# Fitting a helical minibinder to Stage 0 sporulation protein M

This site on Stage 0 sporulation protein M, from Bacillaceae, poses a mixed chemical problem. Its amino-terminal helix presents greasy side chains, while nearby strands present carboxylates and backbone groups. A binder has to cover the former and offer the latter polar partners in exchange for displaced water.

Target sequence: MWKEFLSSIGIGSVKVDTVLEKGQFTIGEVIEGKVVITGGKVPISIQSIMLQLVYQLEEVRDDSDFSSHEKEMDRLLMNIDREILPGETQNFPFEITLRKNHPVTEDNKQTFLRTTVIIPQSVDATDQDEIIIKG

Starting minibinder: SLEEVFQEAAYLLSQHPDMTESEFQQAMANLRALMLAHGFSEAEFNRVYRRLWRARIRQRREYKARKAAQQ

In silico complex, binder last:
Amino acid sequence: MWKEFLSSIGIGSVKVDTVLEKGQFTIGEVIEGKVVITGGKVPISIQSIMLQLVYQLEEVRDDSDFSSHEKEMDRLLMNIDREILPGETQNFPFEITLRKNHPVTEDNKQTFLRTTVIIPQSVDATDQDEIIIKG
Amino acid sequence: SLEEVFQEAAYLLSQHPDMTESEFQQAMANLRALMLAHGFSEAEFNRVYRRLWRARIRQRREYKARKAAQQ
């Protein structure tokens, strides 16, 4: 039984859902969205939200092995300094301009938006979203 | 078999669509340890991990769409 891999995962913690206006963007376009944070079972203080635009390249080796490289292409740090009560949902809108030198998405070239909600007295809460970059 | 590990893990993960990325990565570390203890190789874990990760990306997108539709 493989169920044990989920044991000790913190159920009832704060949740983060980064919501984008759309899933496909052209280079140079503004990425608009919001970070939706839902409180867990206890009140928490949110210091900041960090958004990272990450490029990932997967390479296939001759022996059918795989490797990946990733690079942070851009970041946005939002200072929040706000409390979130249990069960409360708060939205934090954001914009990130897609740089013109960002690689176009292909089967082995992927782009992710990673969200980190920085919580001083707890483990940070994170989300990750794939986005498609068109030339 | 490797397919059975993937199918069971994928099903169990589907029960937690609100799981954060850090929680998912901890679950994958736990799965890796379990797979190695049961005689699977690192390469076999990596193959299962890649499938689970891709499935999770799709699942998160669907979950967020469902929540948006409830508003």

All structures and outcomes here come from computation, with no assay behind them.

The binder's first two helices initially surround target W2, F5 and I9, and the start of helix 2 meets the target strand at T126. Helix 3 directs basic residues toward target D17, E58, D127, D129 and E130. Each variant is compared with the parent sequence, the best design so far, and its substitutions carry forward only if it improves on that parent.

## 1. E21D

The E21D variant is predicted to bind the target worse. Binder E21 opens helix 2, forming a backbone hydrogen bond with target T126 and lying against D127 and Q128. Aspartate keeps the charge but is one methylene shorter. The variant cannot be placed reliably, so the cause is unclear.

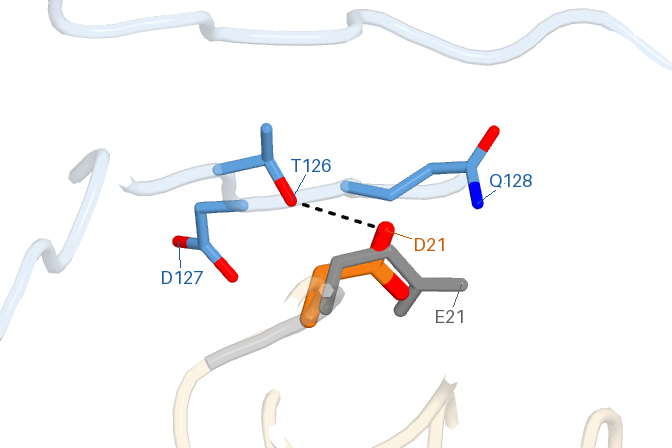
E21D is shown with the old side chain gray, the new one orange, and target T126, D127 and Q128 blue. The close-ups each come from a single predicted structure, whose polar contacts are dashed; some don't hold up in repeat predictions, and the text doesn't count them.

## 2. T20I+E21D+N30G

With T20I+E21D+N30G applied, predicted binding is maintained. Binder loop residue 20 moves from target K15 to T126, and D21 retains the glutamate's contacts. Glycine gives up binder N30's hydrogen bond to target F5, while target W2 trades binder V5 and E8 for A9, L12 and L13. The added substitutions apparently offset E21D between them.

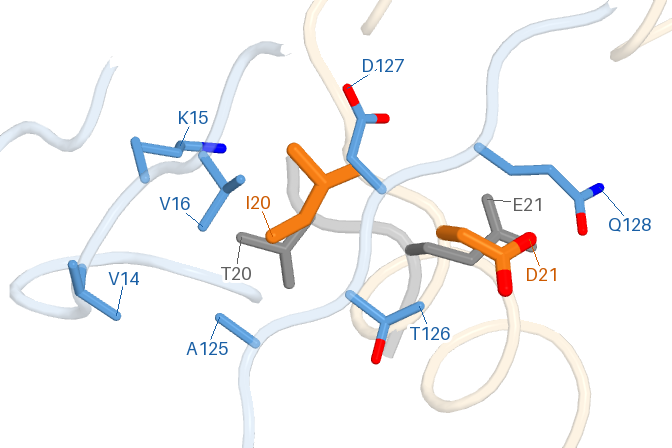
E21D and T20I appear with target V14 to V16 and A125 to Q128.

## 3. L34E

The computed binding verdict on L34E is that it worsens. Binder L34, in helix 2, rests against target W2, E4 and F5. No dependable pose emerges for the variant, but in this parent a carboxylate probably suits that aromatic and acidic setting poorly.

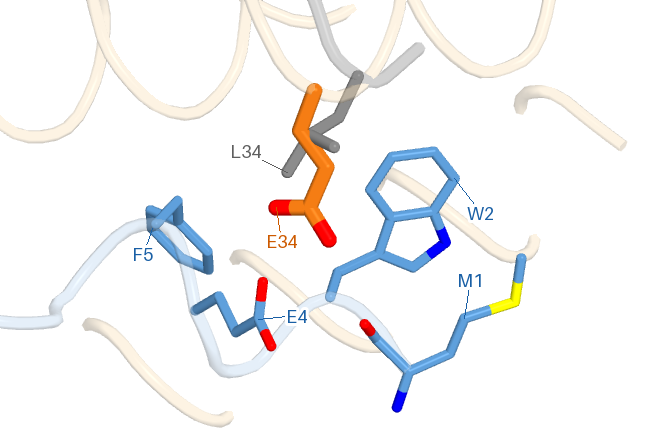
L34E is drawn with target M1, W2, E4 and F5.

## 4. M19Y+E21Q

With M19Y+E21Q, the modelled complex seems much more loosely bound. Binder M19 lays a flexible chain on target I9, where tyrosine would bring a rigid ring. Glutamine removes the charge beside target T126 to Q128. The variant's placement is uncertain, and neither substitution can be singled out.

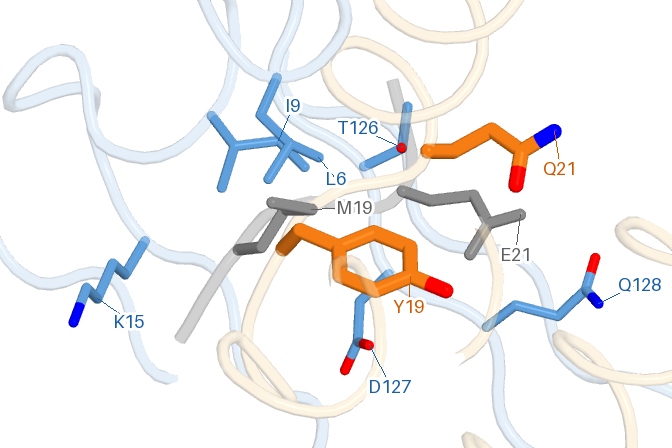
E21Q and M19Y appear with target L6, I9, K15 and T126 to Q128.

## 5. S14A+T20I+L34E

It would seem that S14A+T20I+L34E leaves predicted affinity where it was. Binder position 14 has no lasting target contact either way. I20 leaves target K15 for T126 and D127, and E34 keeps only target W2. Binder S22 gains a backbone pairing with target T126, which may help offset L34E, although binder R50 loses its salt bridge to target E58.

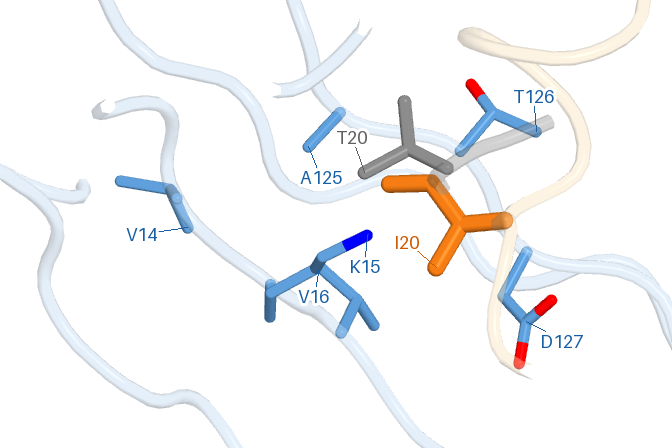
T20I is shown with target V14 to V16 and A125 to D127.

## 6. E8S+E23M+Y63H

The E8S+E23M+Y63H variant is predicted to bind far worse. In the parent, binder E8 hydrogen bonds to the backbone of target W2, E23 engages target S13 and K15, and Y63 only grazes target D17. Serine has less reach than glutamate, and methionine cannot form a salt bridge. Either could matter, but there is no trustworthy pose to check.

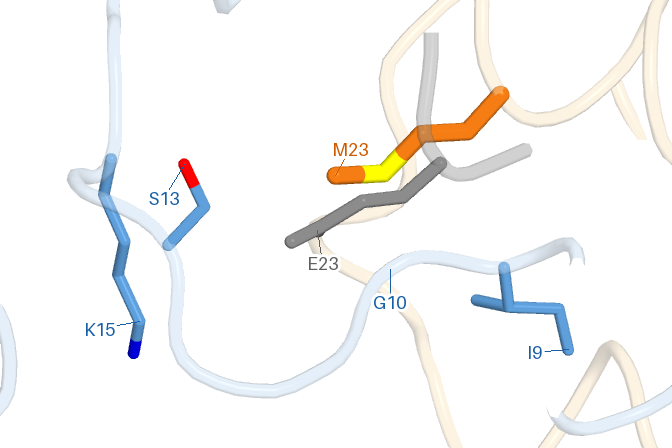
E23M is drawn with target I9, G10, S13 and K15.

## 7. T20I

With T20I alone, binding is expected to be maintained. Isoleucine, branched like threonine but nonpolar, exchanges target K15 for V16 and D127. Binder H16 picks up target I9, while binder E23 loses its hydrogen bond to target S13. The threonine hydroxyl appears dispensable in this parent.

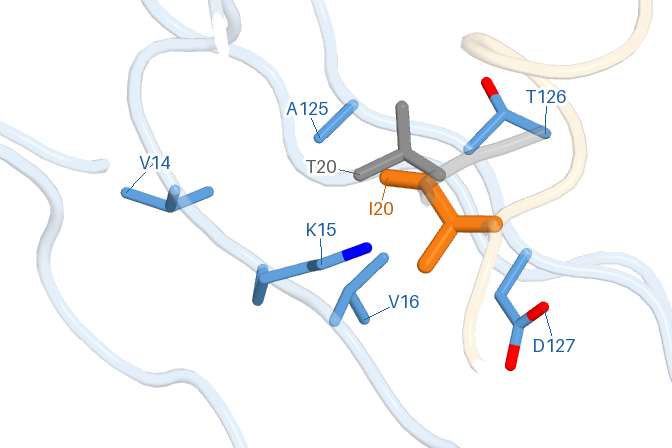
T20I appears with target V14 to V16 and A125 to D127.

## 8. E8F+E21V+K67R

For E8F+E21V+K67R, the computed verdict is sharply worsened binding. Hydrophobic residues replace the binder glutamates beside target W2 and T126, while arginine keeps the charge that paired with target D17. The glutamate replacements are chemically more drastic, but an unresolved pose leaves the cause open.

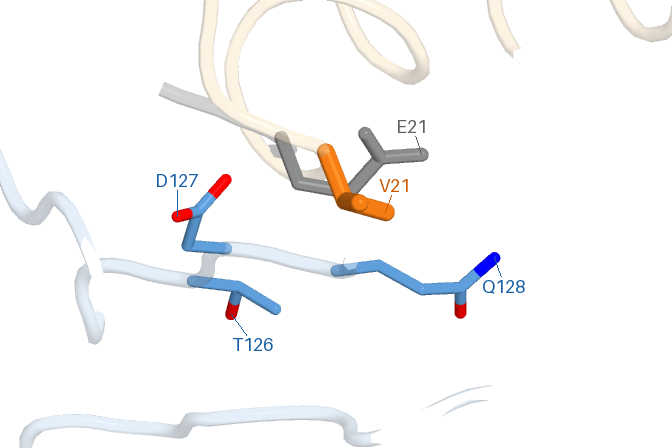
E21V is shown with target T126, D127 and Q128.

## 9. E21D+F40Y+W53F

With E21D+F40Y+W53F, the modelled complex seems more tightly bound. Binder D21 hydrogen bonds to target T126, and loop residue Y40 gives up the phenylalanine's contact with target W2. In helix 3, F53 keeps target F112, and both F53 and I57 now reach target Q128.

The smaller ring may let helix 3 settle closer. Since E21D alone is unfavorable, the gain probably involves at least one aromatic substitution. This variant becomes the parent sequence.

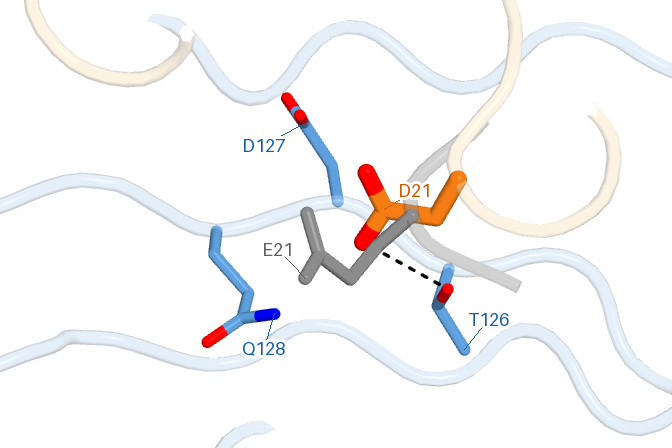
E21D is drawn with target T126, D127 and Q128.

## 10. L34E

It would seem that L34E now leaves predicted affinity higher. In this parent, binder L34 merely brushes target M1, whereas glutamate lies against target W2, despite the like charge of target E4 nearby. Compare variant 3: the leucine now has little packing to lose, which may explain the opposite result. L34E is carried forward.

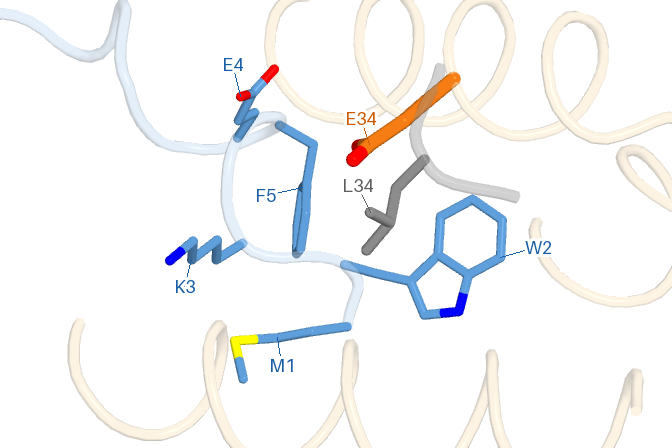
L34E appears with target M1 to F5.

## 11. E23D+N30G

The E23D+N30G variant is predicted to bind better. The shorter D23 surrenders polar links to target S13 and K15, keeping I9 and adding F5. Glycine drops the asparagine's hydrogen bond to target F5 and only skims W2. In helix 1, binder E8 gains a salt bridge to target K3, A9 shifts from target F5 to W2, and L13 reaches target L6.

Smaller side chains may let the target helix reseat, though their contributions cannot be separated. Both substitutions join the parent sequence.

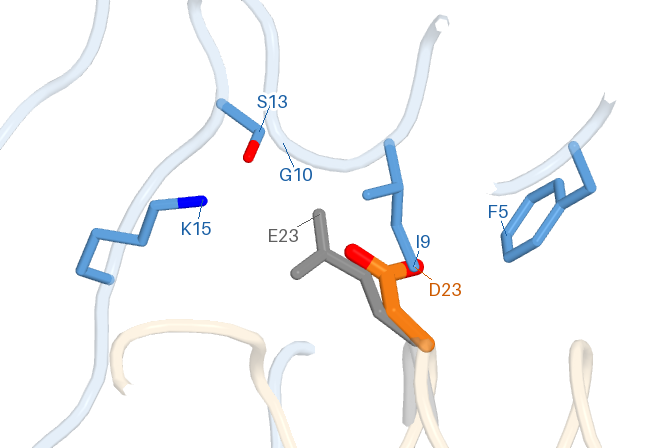
E23D is shown with target F5, I9, G10, S13 and K15.

## 12. A9K+R61F+K64A

With A9K+R61F+K64A applied, predicted binding is greatly reduced. Binder K64 bridges target D127 and D129 and hydrogen bonds to the T18 backbone, which alanine's methyl cannot do. Lysine at binder position 9 may crowd target W2, and R61F removes a charge in marginal contact with target E130. Without a reliable pose, these remain candidate causes.

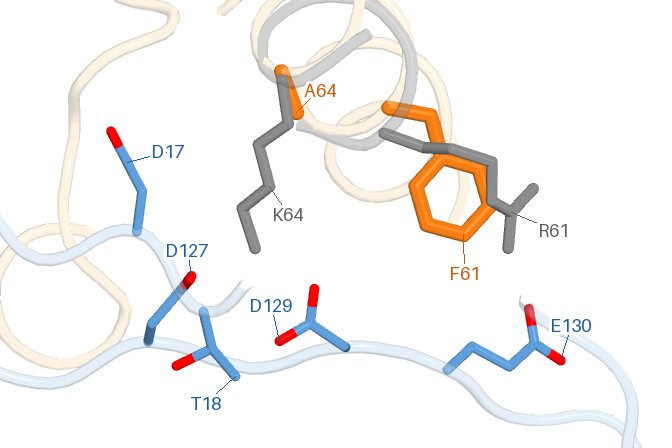
K64A and R61F are laid onto the parent's pose with target D17, T18, D127, D129 and E130.

## 13. H16L+T20I+D23E

The computed verdict on H16L+T20I+D23E is steady binding. In the binder loop, L16 keeps target L6 but loses I9, and I20 settles against target K15, V16 and A125, which threonine hardly reaches. Binder E23 regains target S13 and K15, while binder S22 trades a hydrogen bond to target T126 for a backbone pairing. Gains and losses apparently balance.

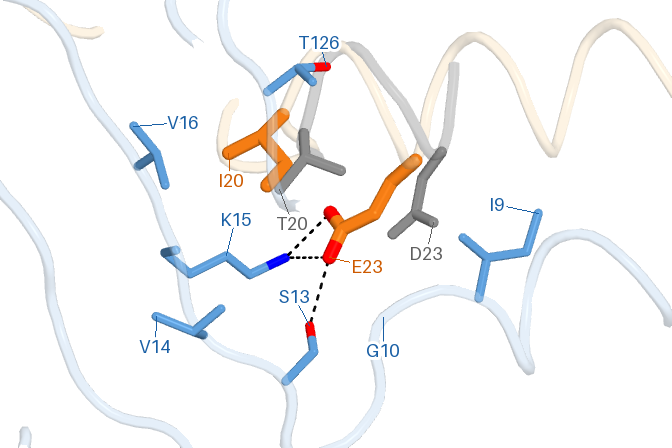
T20I and D23E appear with target I9, G10, S13 to V16 and T126.

## 14. F6Y+T20I+D23E

With F6Y+T20I+D23E, the modelled complex seems far more loosely bound. Binder E23 again reaches target S13 and K15, but I20 rests only on target A125, and binder L13 loses target L6. Binder position 6 makes no persistent target contact with either ring. Its new hydroxyl might disturb the binder's own packing, but this variant also lacks the H16L of variant 13.

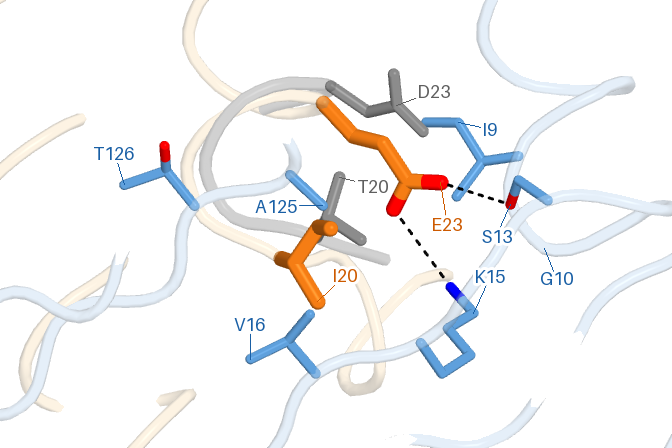
T20I and D23E are drawn with target residues including I9, S13, K15 and A125.

## 15. E8M+K64E

It would seem that E8M+K64E leaves predicted affinity much lower. Methionine cannot keep binder E8's salt bridge to target K3, and K64E would put a negative charge beside target D127 and D129. Repulsion is a plausible contributor, though no convincing complex emerges to confirm it.

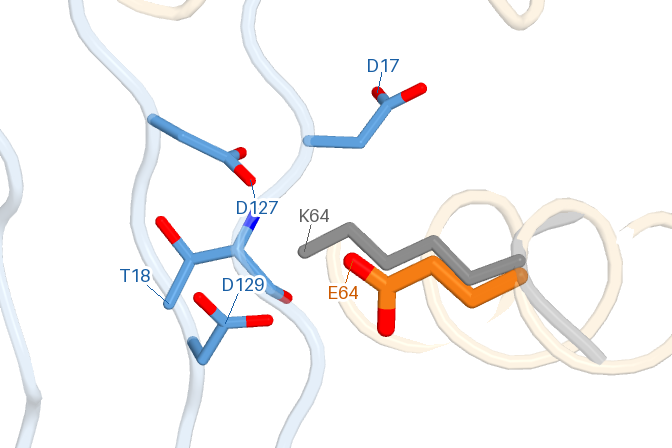
K64E is laid onto the parent's pose with target D17, T18, D127 and D129.

## 16. T20I+H38Q

The T20I+H38Q variant is predicted to bind far worse. Binder I20 firms up contact with target K15, V16 and A125, and binder S22 loses a hydrogen bond to target T126, both as in variant 13. Neither residue at binder position 38, ending helix 2, consistently touches the target. The contacts do not explain so large a drop.

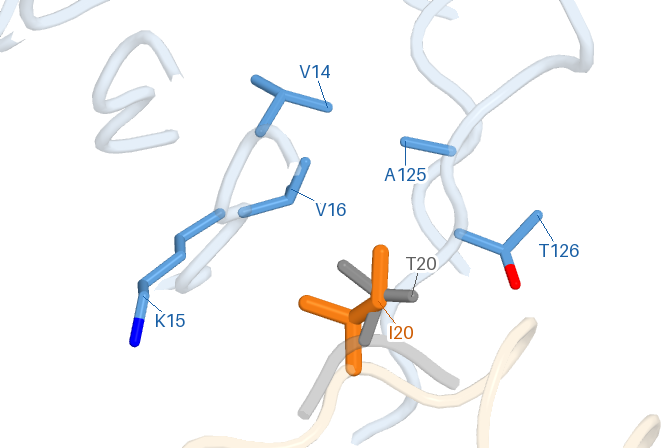
T20I is shown with target V14 to V16, A125 and T126.

## 17. A43L

With A43L applied, binding is expected to be maintained. This helix 3 position touches target D65 as either alanine or leucine. Extra hydrocarbon presumably offers a carboxylate little.

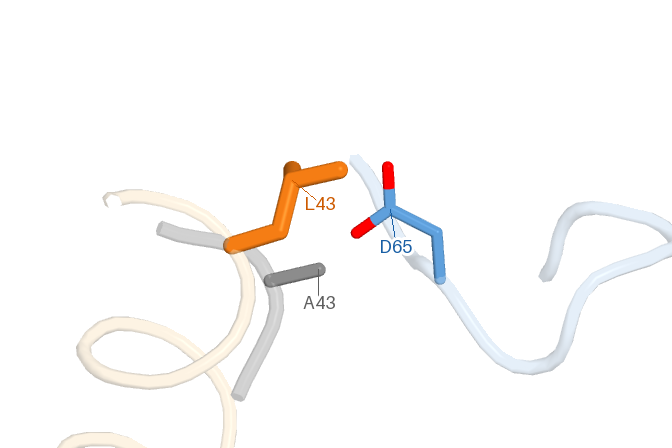
A43L appears with target D65.

## 18. T20I+D23E+H38Q

For T20I+D23E+H38Q, the computed verdict is greatly worsened binding. Binder I20 meets target V16 and A125, E23 recovers target S13 and K15, and Q38 makes no stable contact. Binder S22 loses a hydrogen bond to target T126, while F53 and K64 lose packing against target Q128 and T18, respectively. Both variants containing H38Q fare badly, suggesting an indirect effect, though neither isolates it.

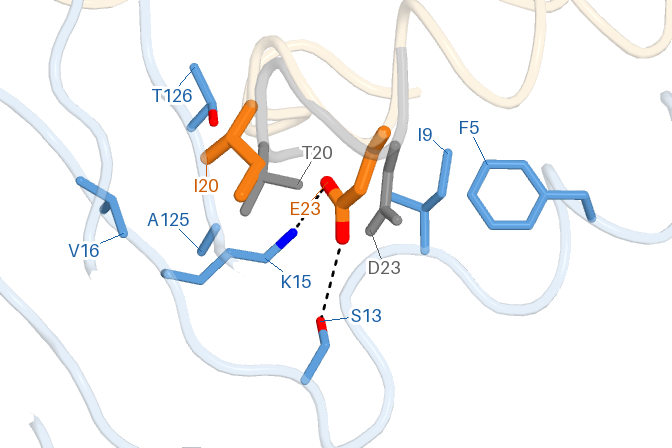
D23E and T20I are drawn with target residues including F5, S13, K15, V16 and A125.

## 19. D23E+E34L+F53L

With D23E+E34L+F53L, the modelled complex seems much more loosely bound. Two accepted substitutions are reversed, at binder positions facing target F5, I9 and W2, and leucine replaces the ring against target F112 and Q128. Lost aromatic packing may contribute, but the pose is too uncertain to say.

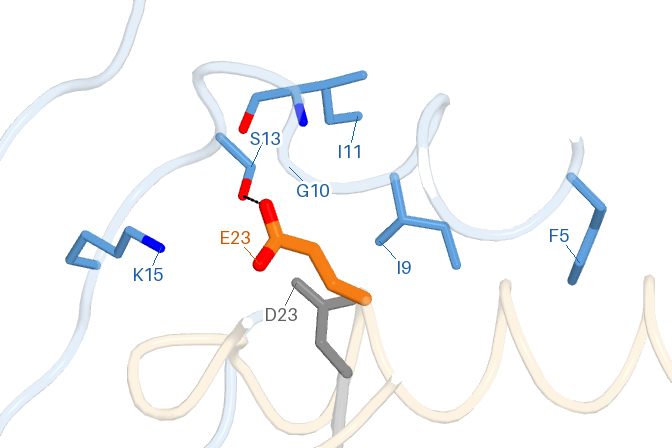
D23E is shown with target F5, I9 to I11, S13 and K15.

## What the predictions favor

The best design is variant 11, carrying E21D+E23D+N30G+L34E+F40Y+W53F relative to the start. It is predicted to bind far better than the starting minibinder, with a confidently modelled interface.

Final sequence: SLEEVFQEAAYLLSQHPDMTDSDFQQAMAGLRAEMLAHGYSEAEFNRVYRRLFRARIRQRREYKARKAAQQ

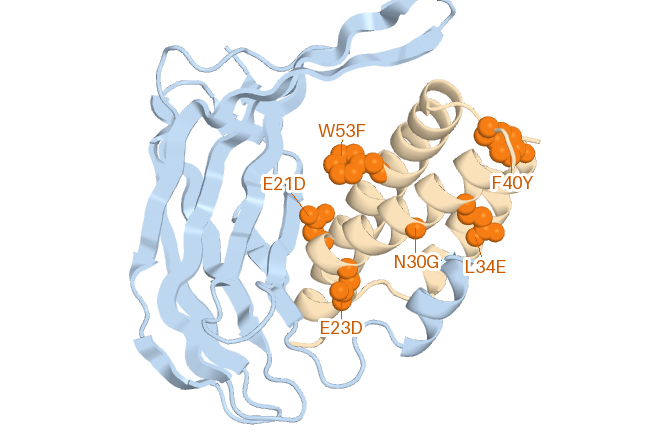
The final complex is shown with the target pale blue, the binder pale orange, and side chains that differ from the start as orange spheres.

Around target W2, F5, L6 and I9, the predictions favor a largely nonpolar surface formed by binder A9, L12, L13, M19, A27 and L31, with binder E8 pairing with target K3. Small residues at binder positions 23 and 30 are favored together, even at the cost of a salt bridge. Glutamate at 34 helps in the parent where leucine has already lost its packing.

At target T126, binder D21 and S22 supply hydrogen bonds, though the aspartate improves the design only alongside Y40 and F53. Binder F53 and I57 give target F112 hydrophobic cover. The acidic strands are matched by long basic side chains: binder R50 for target E58, and binder R60, K64 and K67 for target D17, D127 and D129.

The predictions disfavor combinations that remove or reverse the charge of binder K64, replace binder E8, or include M19Y, F53L, F6Y or H38Q, although none of these changes is tested alone. The last two warn against assuming that a position without target contacts is free to vary.